# Antibody mutations at the surface of a Streptomyces SH3 domain-containing protein

The target was an SH3 domain-containing protein from Streptomyces.

Target sequence: MFSDGLRLRGGPGAHEPVWGQLYESDTLTVTECQGNWAHVRLEGRSAGGLRDGTVGWSASRYVLPAPVPEISRALPPGC

Starting antibody Fv, numbered sequentially along each chain: VH: QVQLQHSGGGLEQPGGSLRISCAASGFTFSNYAMSWVRQAPGKGLQWVSTIQGDGGIAHYADSVRGRFTVSRDTSKNMVYLQMNSLRVEDTALYYCVKYDSGKDFWGQGTLVTVSS VL: DIQMTQSPATLSVSPGETVTLSCRASQSIKDDLAWYRHKAGQAPMILVSGENTLASGAPARFSGSGYGTEFTLTITSLQSEDFAVYYCLQYNNPPFTFGQGTKVEVK

Backbone model:
Amino acid sequence: MFSDGLRLRGGPGAHEPVWGQLYESDTLTVTECQGNWAHVRLEGRSAGGLRDGTVGWSASRYVLPAPVPEISRALPPGC
Amino acid sequence: QVQLQHSGGGLEQPGGSLRISCAASGFTFSNYAMSWVRQAPGKGLQWVSTIQGDGGIAHYADSVRGRFTVSRDTSKNMVYLQMNSLRVEDTALYYCVKYDSGKDFWGQGTLVTVSS
Amino acid sequence: DIQMTQSPATLSVSPGETVTLSCRASQSIKDDLAWYRHKAGQAPMILVSGENTLASGAPARFSGSGYGTEFTLTITSLQSEDFAVYYCLQYNNPPFTFGQGTKVEVK
């Protein structure tokens, strides 16, 4: 849930520089995790103006898929 | 241990070019943005540039955009700052910086002097 | 670009005093703000980031406050090493920007 904009950061940490914000309408691919942080790639331009293909780190609790039977059980490395 | 080691630097003429370097170790280099921060003599700190970890996307202060290029070589764990069209106001001590969740890591700095 | 404005420009105080430094952002940066102490001849040292996260190795006499556009750094019981220049940095949106600095000097 990130109604207020989810920060996309340059590294896995709360004090890492912020590139911009992600919103619920944005489509992301999660590629790995480190601790509580997920590495994501933006699929298309974000509602907040980030370019297609922008990568970075966000708090994993906001970007990992909800558990769904059968088709979402395979998580990226570290997730 | 995170370590950031500078090299390069020196004296150049206005309009000249110089590349400075930062060797990084002690962390998963490709996961982190790397930054350049400078301080001119008698002036405050100025953010110069940041390069994203694995996207190759870079950001620049307005004063250097179009003249400076930040890059990285993940096979060698190196960050570079190519400085073209140098101006006297680019004279500064240049730091490479890695943010961390509990503490920044700063290199020792390398001096760039631009004078005729 | 987000402008960071620090006040005061200079603060003359005695050791042992408690001081508060201010930093204002031209637009909301949420809590993506860091405070640095910079002593001549040394690399800047991060003190506090976020709402009030003390950096590893930073003395406990430093504390931060603020969210959005208005931020403060409080230094309780100033020590000799605290006579230095202090900078705030926003890391919420590129290009990242420092404030112009506050010099804390001995009275």

Every structure and every verdict on binding here was computed rather than measured.

## The CDR3 loops and target P17

With heavy-chain Y99F in place, the binder was predicted to match the current lead, the starting design, which was retained. The CDR-H3 tyrosine had rested against target P17, whereas phenylalanine leaned on target H15, and heavy-chain D104 gained a hydrogen bond to that histidine. The hydroxyl appeared dispensable.

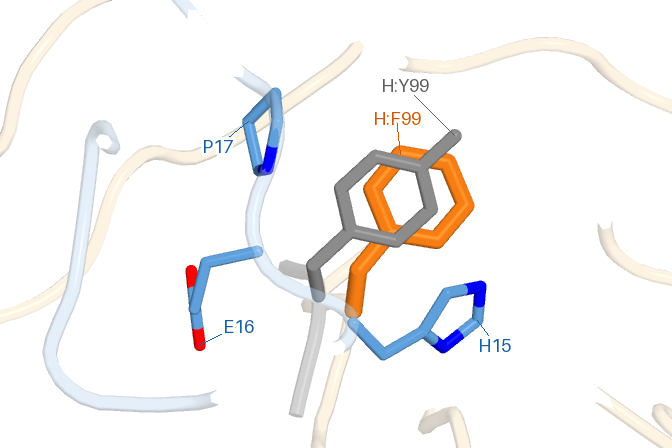
Heavy-chain Y99F, with the old side chain in gray, the new one in orange and target H15, E16 and P17 in blue. Dashes in these pictures mark polar contacts in a single prediction; a bond that most other predictions lack is treated as absent in the text.

Engineered into the current lead, light-chain F96L loosened predicted binding. The CDR-L3 phenylalanine had lain against target P17 and W19, whose rings suit a broad aromatic partner. Leucine may have covered them less well, although the mutant could not be positioned reliably.

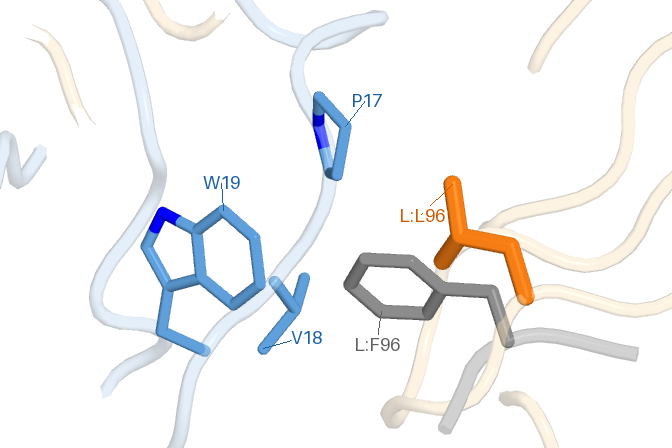
Light-chain F96L beside target P17, V18 and W19.

The light-chain Y91E mutant's predicted affinity sank far below that of the current lead. This CDR-L3 tyrosine had pressed against target H15 and P17 while its backbone hydrogen-bonded to that of target V18. No dependable model emerged, but a carboxylate would plausibly be costly against proline and near target E16.

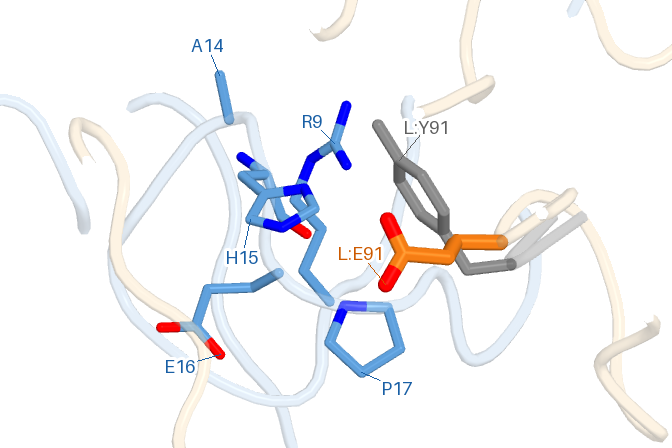
Light-chain Y91E near target H15, E16 and P17.

With light-chain Y91N in place, the binder was predicted to underperform the current lead by a wide margin, again without a trustworthy structure. Asparagine is neutral, so charge alone could not explain both losses. The likelier common cause was the removal of nonpolar surface beside target P17.

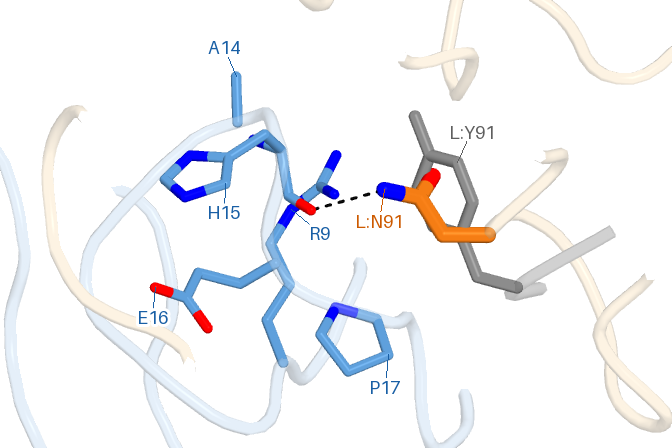
Light-chain Y91N near target H15, E16 and P17.

Introduced together, heavy-chain Y99H and light-chain P94Y greatly loosened predicted binding. The original residues had touched target P17 and W19, respectively. Histidine is more polar than tyrosine, and replacing proline could have reshaped CDR-L3, but the binding geometry was uncertain and neither mutation could be blamed individually.

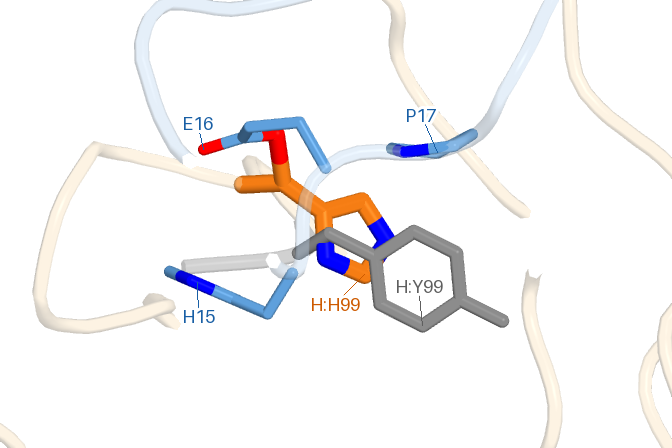
Heavy-chain Y99H beside target H15, E16 and P17.

## The surroundings of target H15 and W19

The light-chain G50F mutant's predicted affinity fell below that of the current lead. The CDR-L2 glycine had only grazed target H15. Phenylalanine reached target A14, and light-chain Y91 met target E16, but hydrogen bonds from heavy-chain D54 to target H39 and from light-chain K30 to target Q21 disappeared. Light-chain F96 also left target W19, suggesting that the added bulk shifted the wider interface.

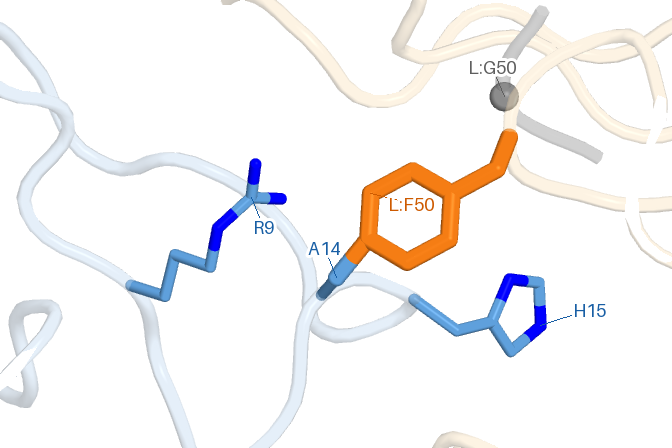
Light-chain G50F near target R9, A14 and H15.

With heavy-chain T50F in place, the binder was predicted to underperform the current lead. The CDR-H2 threonine had touched target W19, and phenylalanine reached both it and target P17. However, heavy-chain H59 and light-chain F96 lost contact with the tryptophan, and light-chain K30 lost a hydrogen bond to the backbone of target D4. The larger ring probably crowded out its neighbours.

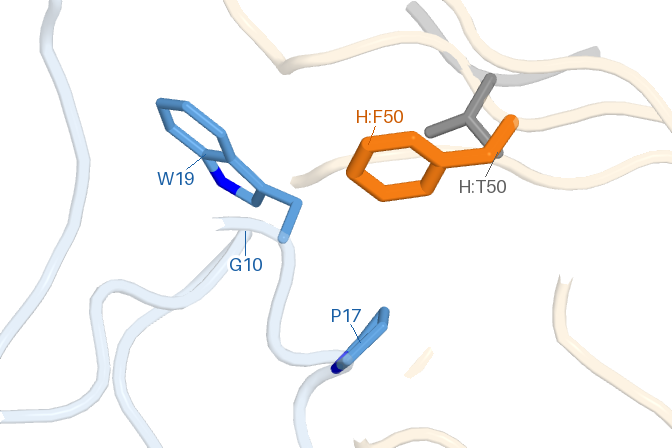
Heavy-chain T50F among target G10, P17 and W19.

Engineered into the current lead, heavy-chain D100N preserved predicted binding and was not kept. The CDR-H3 aspartate had sat near the like-charged target E16. Asparagine removed that pairing but merely brushed target H15 and E16, so the repulsion had apparently cost little.

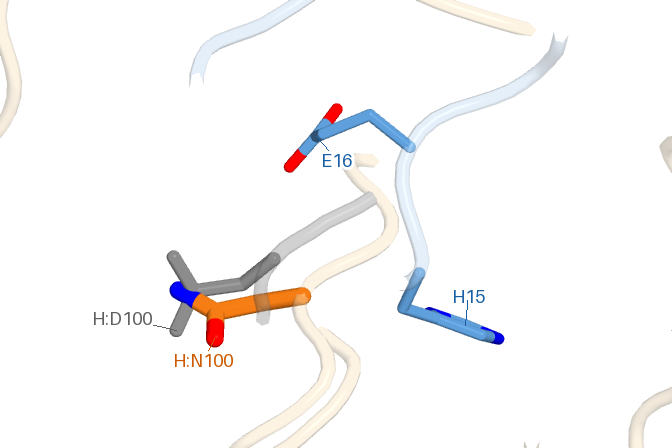
Heavy-chain D100N beside target H15 and E16.

The heavy-chain S101R mutant's predicted affinity stayed level with that of the current lead, which remained unchanged. A backbone hydrogen bond from this CDR-H3 position to target H15 gave way to glancing contacts with target E16 and W37, without a salt bridge. Light-chain Y91 gained contact with target E16, while heavy-chain N31 lost its hold on target Q34 and W57. These changes did not clearly explain the even result.

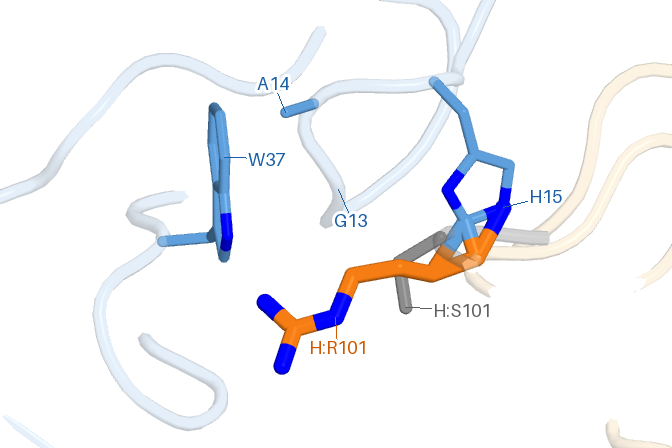
Heavy-chain S101R near target A14, H15 and W37.

## The CDR1 loops and the central contacts

With heavy-chain Q52I and light-chain D32Q in place, the binder was predicted to fall far short of the current lead. The CDR-H2 glutamine had lain against target W19, and the CDR-L1 aspartate had formed salt bridges with target R7 and R9. Losing that charge was a plausible cause, but no reliable complex was obtained and the two mutations were not separated.

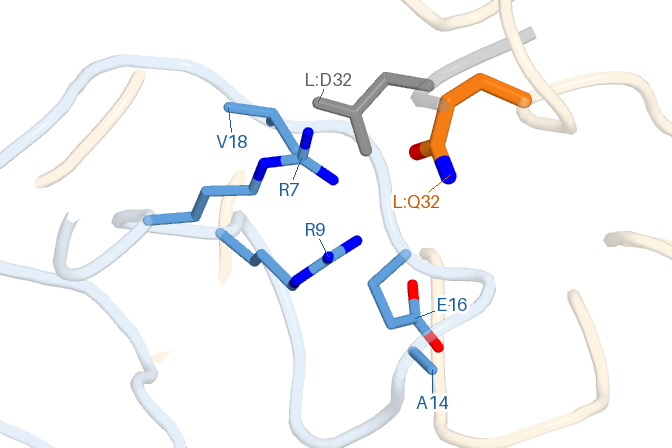
Light-chain D32Q near target R7 and R9.

Engineered into the current lead, light-chain Y91L tightened predicted binding and was carried forward. Leucine gave up tyrosine's contact with target H15 but kept both the packing against target P17 and the backbone bond to target V18. Heavy-chain D104 gained a hydrogen bond to target H15. Read alongside glutamate and asparagine, this suggested that the position needed hydrophobic character, with no requirement for a ring.

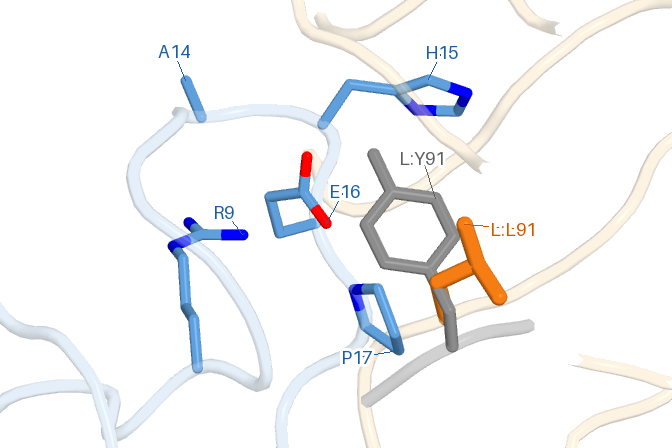
Light-chain Y91L beside target H15, E16 and P17.

The heavy-chain Y32R mutant's predicted affinity rose above that of the current lead, and the mutation joined light-chain Y91L. In CDR-H1, arginine retained tyrosine's contact with target P12 and hydrogen bond to target Q34. It left target E16, lay against target W57 and formed a salt bridge with target E32. Heavy-chain N31 exchanged its bond to target Q34 for one to target E32, and heavy-chain D54 settled against target V55. A long cationic side chain probably suited this combination of acidic and aromatic neighbours.

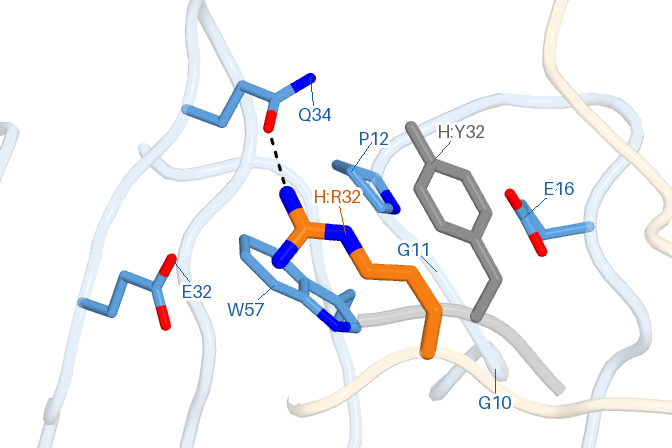
Heavy-chain Y32R among target P12, E32, Q34 and W57.

## The CDR-H2 edge and the target's arginines

With heavy-chain I57V in place, the binder was predicted to match the current lead, which was retained. The CDR-H2 isoleucine had only skimmed target W19, R51 and T54, and valine skimmed the tryptophan alone. The deleted methyl group seemed to contribute little.

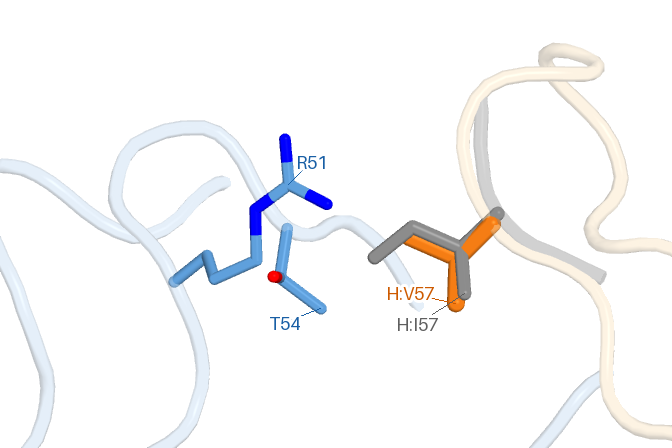
Heavy-chain I57V near target R51 and T54.

Engineered into the current lead, light-chain K30E preserved predicted binding and was not adopted. The CDR-L1 lysine had touched target D4 and R7, sharing the latter's charge. Glutamate formed a salt bridge with the arginine but now sat near the like-charged aspartate, apparently trading one repulsion for another.

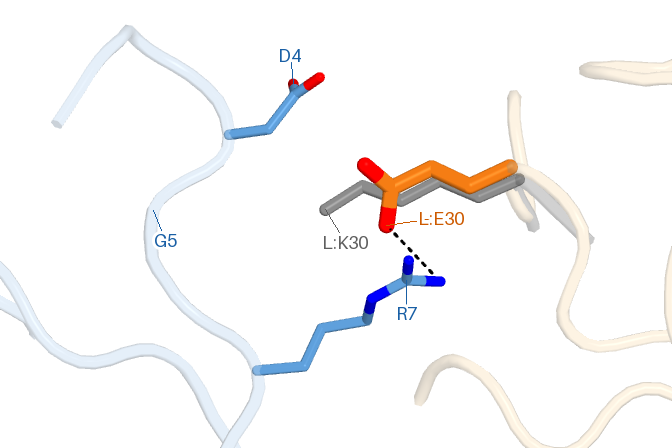
Light-chain K30E beside target D4, G5 and R7.

The predicted affinity of the mutant carrying heavy-chain G56E and light-chain D32Y sank far below that of the current lead. The CDR-H2 glycine had made only marginal contact with target R51, while the aspartate had bridged target R7 and R9. The model was unreliable, and replacing glycine may itself have strained the loop. Still, both mutants lacking light-chain D32 had fared very poorly, consistent with a need for its charge.

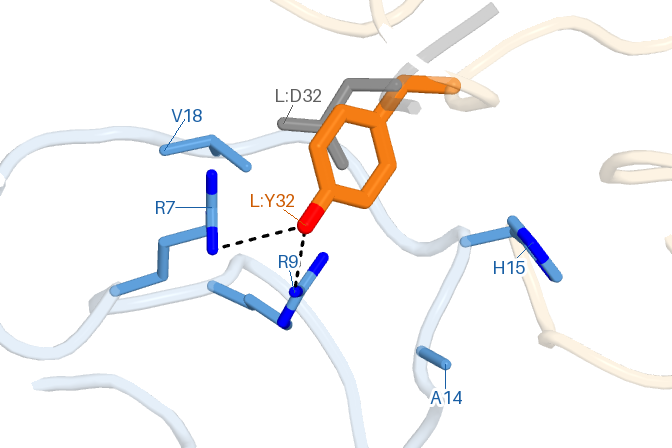
Light-chain D32Y near target R7 and R9.

With heavy-chain I57S and Y99F in place, the binder was predicted to outperform the current lead, and both mutations were kept. Serine replaced isoleucine's faint contacts with packing and a hydrogen bond to target W19. Phenylalanine touched target H15 and P17, just as tyrosine did in this background. The new bond was an attractive explanation, since Y99F had earlier been neutral, but I57S was never tested alone.

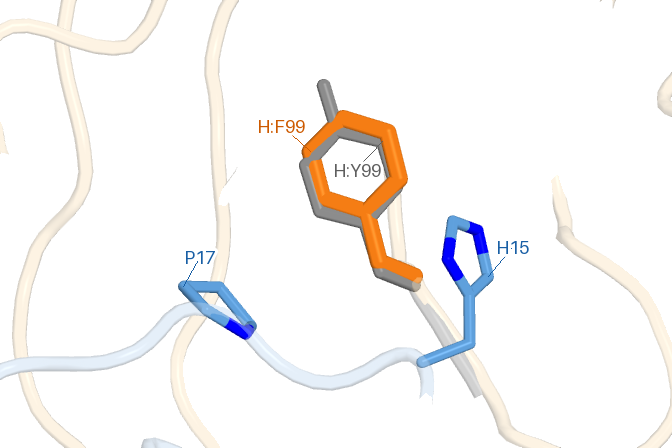
Heavy-chain Y99F beside target H15 and P17.

## The interface as a whole

The best design carried heavy-chain Y32R, I57S and Y99F with light-chain Y91L. It was predicted to bind far better than the starting design, and its interface was modelled with confidence.

Final sequence: VH: QVQLQHSGGGLEQPGGSLRISCAASGFTFSNRAMSWVRQAPGKGLQWVSTIQGDGGSAHYADSVRGRFTVSRDTSKNMVYLQMNSLRVEDTALYYCVKFDSGKDFWGQGTLVTVSS VL: DIQMTQSPATLSVSPGETVTLSCRASQSIKDDLAWYRHKAGQAPMILVSGENTLASGAPARFSGSGYGTEFTLTITSLQSEDFAVYYCLQLNNPPFTFGQGTKVEVK

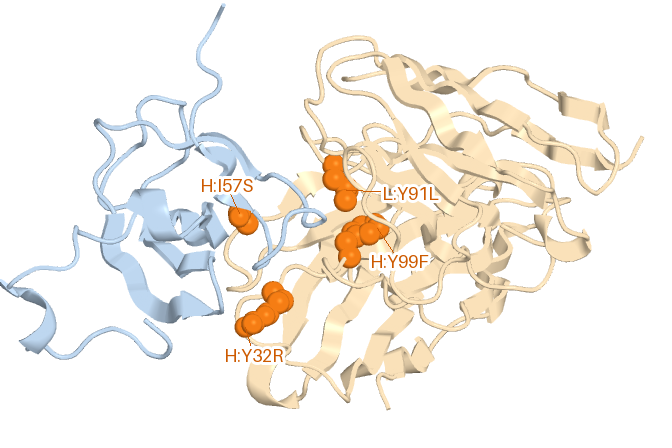
The final complex, with the target in pale blue, the binder in pale orange and side chains differing from the start as orange spheres.

The predictions favored nonpolar cover for target P17, supplied by leucine at light-chain 91, phenylalanine at light-chain 96 and phenylalanine or tyrosine at heavy-chain 99. Backbone hydrogen bonds from light-chain 91 to target V18 and from heavy-chain A33 to target G10 held this centre in register. Around target W19, the favored arrangement combined heavy-chain T50, Q52 and H59 with a small hydrogen-bonding residue at heavy-chain 57, although that serine's individual benefit remained an inference.

On either side, the predictions favored complementary charge: arginine at heavy-chain 32 for target E32 and W57, and aspartates at light-chain 31 and 32 facing target R7, the latter also reaching target R9. Altering charge at heavy-chain 100 or 101 or at light-chain 30 brought no predicted gain. The changes to avoid were small polar or acidic residues at light-chain 91, leucine at light-chain 96, bulky rings at position 50 of either chain and, on the evidence of double mutants only, removal of the light-chain D32 carboxylate.